The target is a bacterial FHA domain-containing protein.

Target sequence: MAARRGASDDFSSEDAAPASGKHLDPTRAGSVKFGLEEAEESGDHAFHEIVTDIFRIGRDPESNLVLKNDTKTSRRHASIKRQGIRYILQDEGSSNGTLVNGAKITGPVDLKIGDTVTIGSREFKFTRNS

Starting antibody Fv, numbered sequentially along each chain: VH: QVQLQQSGAELARPGASVKLSCKASGYTFTNNYMNWVKQRTGQGLEWIGEINPKDGYTYYNEKFKGKATLTADKSSSTAYMQLSSLTSEDSAVYFCTRKQQPTEIFNGPRFYWGQGTLVTVSA VL: QAVVTQESALTTSPGETVTLTCRSSTGAITTSDNLNWVQEKPDHLFTGLIGGTTYRIPGVPARFSGSLIGDKAALTITGAQTEDEAIYFCALDYMDEWVFGGGTKLTVL

Every structure and every effect on binding described here comes from computation rather than experiment.

The first variant combines heavy-chain Y57F+P102L with light-chain N34F, and its predicted binding is, in short, far worse. In the starting design, heavy-chain Y57 hydrogen-bonds to target R75 and lies against R76, heavy-chain P102 rests on target S95 and N96, and light-chain N34 hydrogen-bonds to that same N96. The phenylalanines can make neither hydrogen bond, but the variant cannot be placed reliably and no single replacement can be blamed. The starting sequence remains the working design.

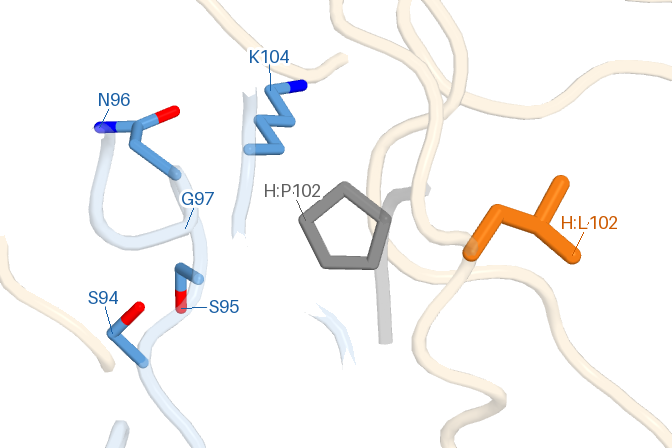
Heavy-chain P102L is overlaid on the earlier pose, with the old side chain gray, the new one orange, and target S94, S95, N96, G97 and K104 blue. Only one of the repeated predictions is pictured each time, with dashes for its possible hydrogen bonds; a bond that most other predictions lack is treated as absent in the text.

Heavy-chain Y33K has higher predicted affinity than the working design. The CDR-H1 tyrosine only leans on target G93, whereas lysine keeps that contact and adds a hydrogen bond to the glycine backbone as the pose shifts. Glycine offers polar partners only through its main chain, which plausibly suits a long, flexible donor. Y33K is carried forward.

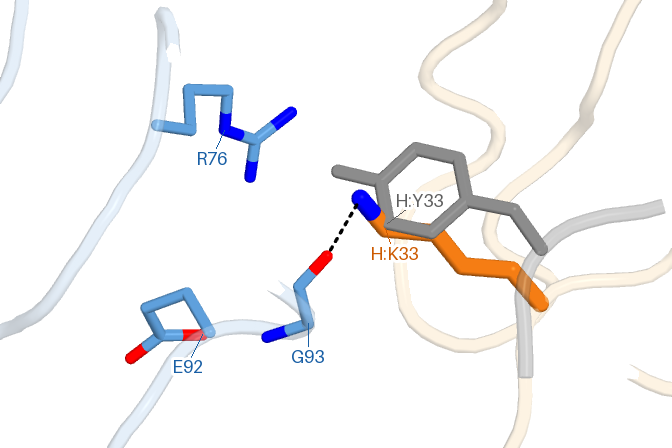
Heavy-chain Y33K is shown with target R76, E92 and G93.

The heavy-chain Q101L variant is expected to lose affinity. Both side chains at this CDR-H3 position sit against target G93, but the contacts around target S95 change: heavy-chain K99 gains a hydrogen bond, while light-chain D93 loses its packing and light-chain D96 its backbone hydrogen bond. An amide may suit this polar loop better than a hydrocarbon, and glutamine stays.

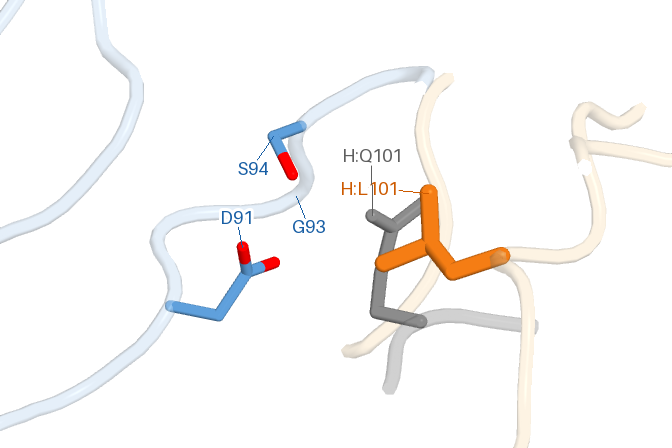
Heavy-chain Q101L is shown with target D91, G93 and S94.

The computed call for heavy-chain Y57V is a loss of binding. Tyrosine and valine in this CDR-H2 position both touch target R76, so the contacts do not explain the result. A broad aromatic ring may simply cover an arginine better than a short, branched side chain does. Y57 is retained.

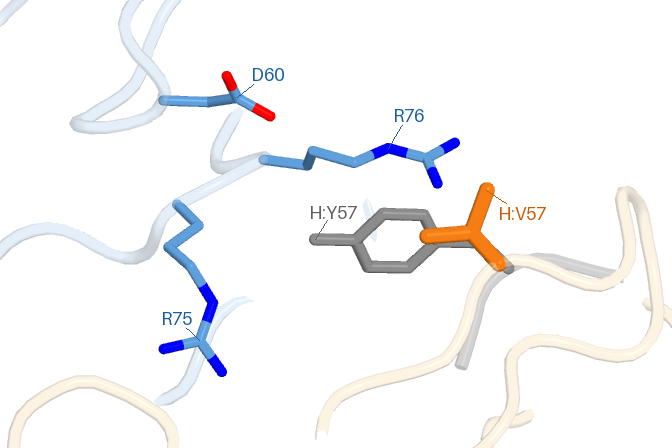
Heavy-chain Y57V appears beside target D60, R75 and R76.

For heavy-chain T103E, binding is expected to hold at about the same level. The CDR-H3 threonine rests against target D91, whereas glutamate only grazes target T106 and forms no salt bridge. Light-chain M95 gains a backbone hydrogen bond to target R59, but there is no clear net benefit and the replacement is not adopted.

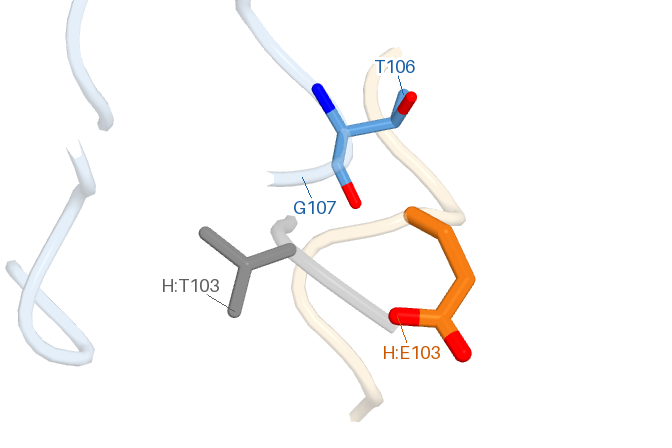
Heavy-chain T103E is shown near target T106 and G107, with the earlier binder overlaid on the new pose.

In a word, the prediction for heavy-chain T103S is better. Serine keeps the contact with target D91, and the neighbouring heavy-chain P102 gains one with target G97. Removing the methyl group while keeping the hydroxyl may let CDR-H3 settle closer. The working design now carries heavy-chain Y33K+T103S.

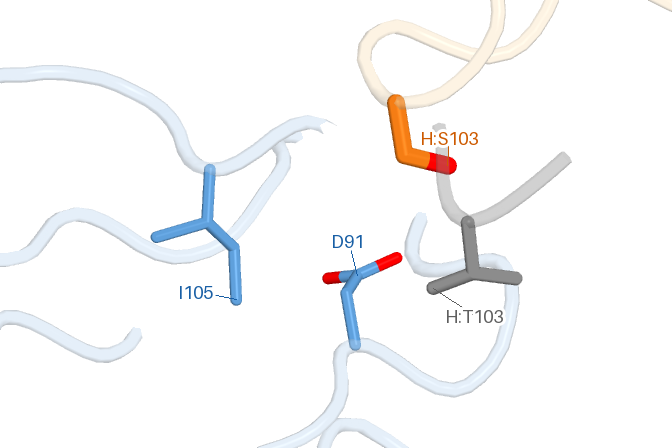
Heavy-chain T103S is shown near target D91 and I105, with the earlier binder overlaid on the new pose.

Heavy-chain P109V gives far lower modelled affinity than the working design. The CDR-H3 proline has no consistent target contact at this stage, and valine only brushes target S94 and S95. The pose moves, breaking the salt bridge from heavy-chain E50 to target R75 and lifting heavy-chain P102 off target S95 and N96. Proline may support the loop's shape in this sequence background, and the variant is set aside.

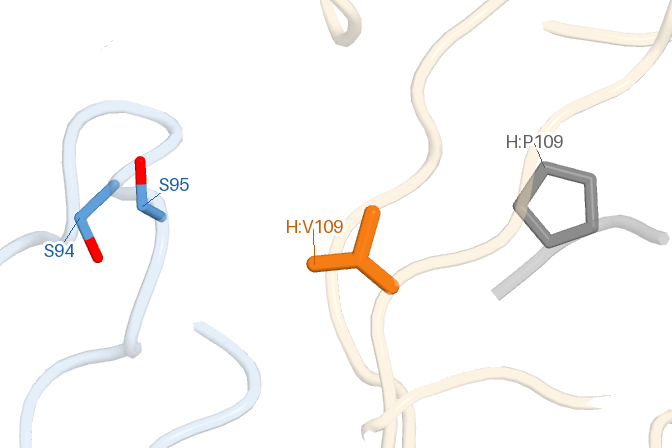
Heavy-chain P109V is shown near target S94 and S95, with the earlier binder overlaid on the new pose.

The light-chain M95L variant is predicted to lose a great deal of affinity. Leucine preserves the packing of this CDR-L3 position against target R59 and T71, but its backbone hydrogen bond to R59 disappears. The binder also shifts, and heavy-chain E50 and Y57 lose their bonds to target R75. The unbranched methionine, which stays, probably fits here in a way that leucine cannot.

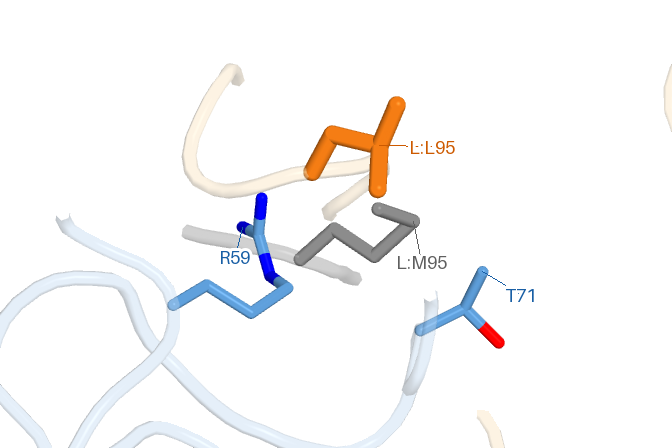
Light-chain M95L is shown with target R59 and T71.

For heavy-chain Y57M+Y59M with light-chain S32F, the computed verdict is a large loss. In the working design, heavy-chain Y57 hydrogen-bonds to target D60 and R75 and lies against R76, heavy-chain Y59 covers target R75, and light-chain S32 skims target N96 and K104. The variant has no reliable pose and is dropped. Removing two rings from beside the arginines is a plausible cause, although the bulkier light-chain residue could also contribute.

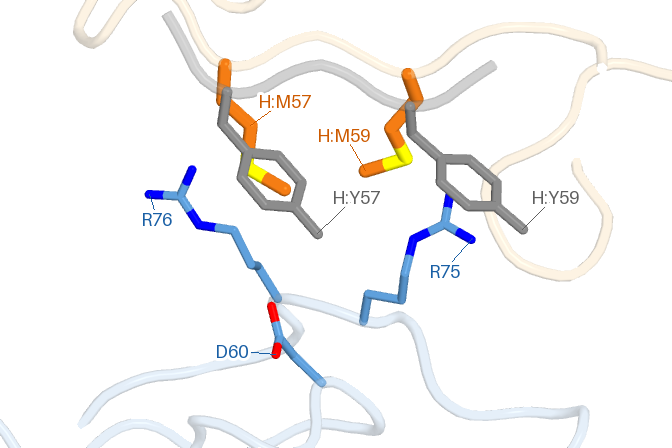
Heavy-chain Y57M+Y59M appears beside target D60, R75 and R76.

With heavy-chain D55N and light-chain D93N+Y94L, binding is expected to fall. Neutralising heavy-chain D55 in CDR-H2 removes its salt bridge to target R76. In CDR-L3, N93 keeps the aspartate's contacts with target S95 and adds a backbone hydrogen bond to target N96, while L94 scarcely reaches target T71, on which the tyrosine rested. The shifted pose gains hydrogen bonds to target K72 but loses bonds to target R75. Weaker pairing with the arginines may outweigh the gains, and none of the three replacements is kept.

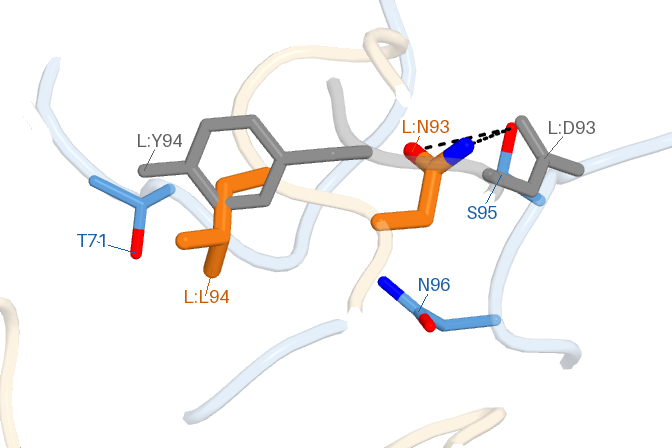
Light-chain D93N+Y94L is shown with target T71, S95 and N96.

Put briefly, light-chain D96F is predicted to bind far worse. This CDR-L3 aspartate forms salt bridges with target R59 and R75 and hydrogen bonds with target S74, S95 and the R75 backbone. Phenylalanine offers neither the charge nor the side-chain acceptors, which probably explains why no dependable pose emerges. D96 remains.

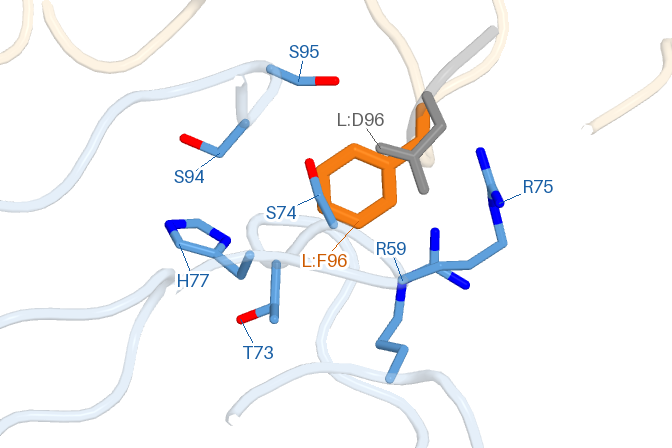
Light-chain D96F is overlaid on the earlier pose, among target residues including R59, S74, R75 and S95.

Light-chain N34R has much lower predicted affinity than the working design. Arginine keeps the CDR-L1 asparagine's hydrogen bond to the backbone of target S95 and adds packing against S95 and N96. However, heavy-chain P102 loses those same two residues, and heavy-chain Q101 loses target G93. The long side chain may crowd this target loop, and it is not adopted.

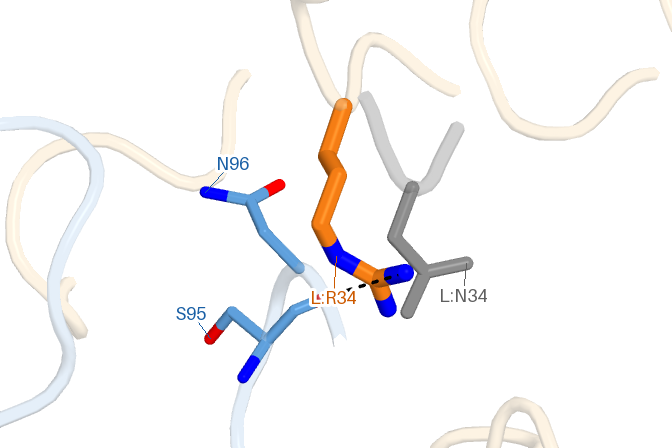
Light-chain N34R is shown with target S95 and N96.

The light-chain D33R variant is expected to lose affinity sharply. The CDR-L1 aspartate pairs with target K72, whereas arginine forfeits that salt bridge and lies against target N96. The pose changes, and heavy-chain E50 and Y57 again release target R75. Reversing the charge beside a lysine is the likely cause, and D33 stays.

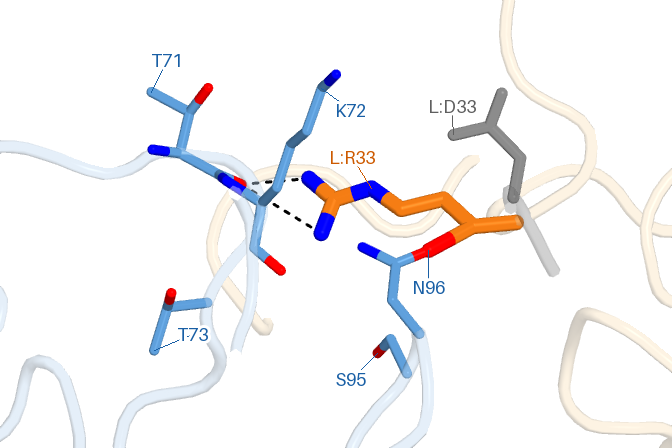
Light-chain D33R appears with target T71, K72, T73, S95 and N96.

The modelled result for light-chain N34F alone is a large loss of binding. Phenylalanine presses against target S95 and N96 but gives up the hydrogen bond to the S95 backbone, and the displaced binder loses the bonds from heavy-chain E50 and Y57 to target R75. Together with N34R, this suggests that bulk is poorly tolerated here, charged or not. The working design is unchanged.

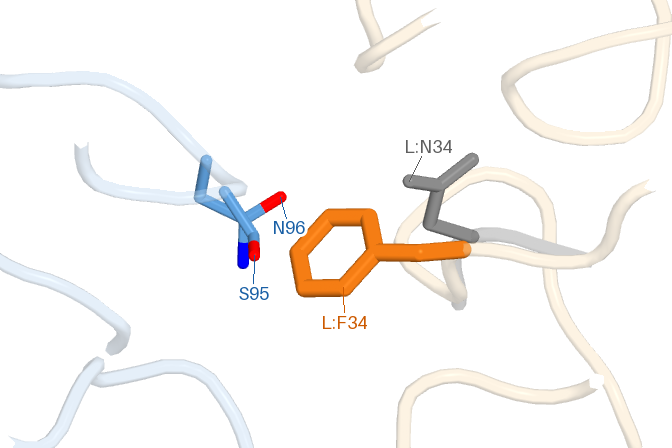
Light-chain N34F is shown near target S95 and N96, with the earlier binder overlaid on the new pose.

For heavy-chain P109V with light-chain N34S+D93P, binding is expected to rise. Light-chain S34 keeps the hydrogen bond to the target S95 backbone and adds bonds to target N96. Light-chain P93 gives up the aspartate's hydrogen bond to S95 but rests on both residues, while heavy-chain V109 only grazes the same target loop. In the new pose, heavy-chain K99 bonds to the backbone of target G93 and heavy-chain Q101 to target D91, as heavy-chain P102 leaves target S95, N96 and G97. P109V alone is strongly unfavourable, so the light-chain replacements appear to accommodate or outweigh it, although their separate contributions are unknown. All three are kept.

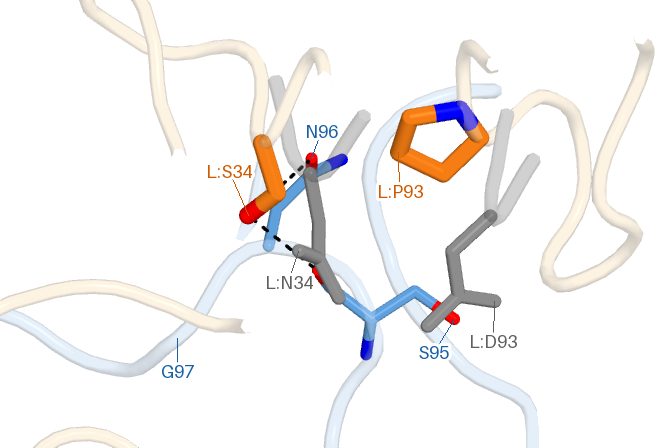
Light-chain N34S+D93P is shown with target S95, N96 and G97.

The best design overall therefore carries heavy-chain Y33K+T103S+P109V and light-chain N34S+D93P. Its interface is modelled with confidence, and its predicted binding is far better than that of the starting design.

Final sequence: VH: QVQLQQSGAELARPGASVKLSCKASGYTFTNNKMNWVKQRTGQGLEWIGEINPKDGYTYYNEKFKGKATLTADKSSSTAYMQLSSLTSEDSAVYFCTRKQQPSEIFNGVRFYWGQGTLVTVSA VL: QAVVTQESALTTSPGETVTLTCRSSTGAITTSDSLNWVQEKPDHLFTGLIGGTTYRIPGVPARFSGSLIGDKAALTITGAQTEDEAIYFCALPYMDEWVFGGGTKLTVL

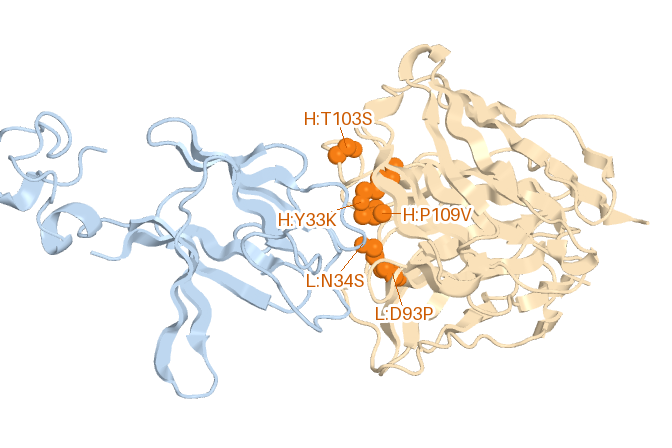
The final complex is shown with the target pale blue, the binder pale orange, and the side chains that differ from the start as orange spheres.

The predictions favor a binder that meets the target's basic residues with carboxylates: heavy-chain E50 and light-chain D96 at target R75, heavy-chain D55 at target R76, and light-chain D33 at target K72. Every variant seen to lose the E50 salt bridge has weaker predicted binding. Around these pairs, the favored residues are tyrosines at heavy-chain 57 and 59 against the arginines, although only the first is tested alone, and methionine at light-chain 95 against target R59 and T71.

Along target residues D91 to N96, the predictions favor hydrogen-bonding side chains, namely lysine at heavy-chain 33, glutamine at heavy-chain 101 and a small serine at heavy-chain 103. Serine at light-chain 34, proline at light-chain 93 and valine at heavy-chain 109 are supported only as a set. The changes to avoid are bulk at light-chain 34, loss or reversal of the paired negative charges, and branched aliphatic residues at heavy-chain 57, heavy-chain 101 or light-chain 95, which keep their local packing yet lower the predicted affinity.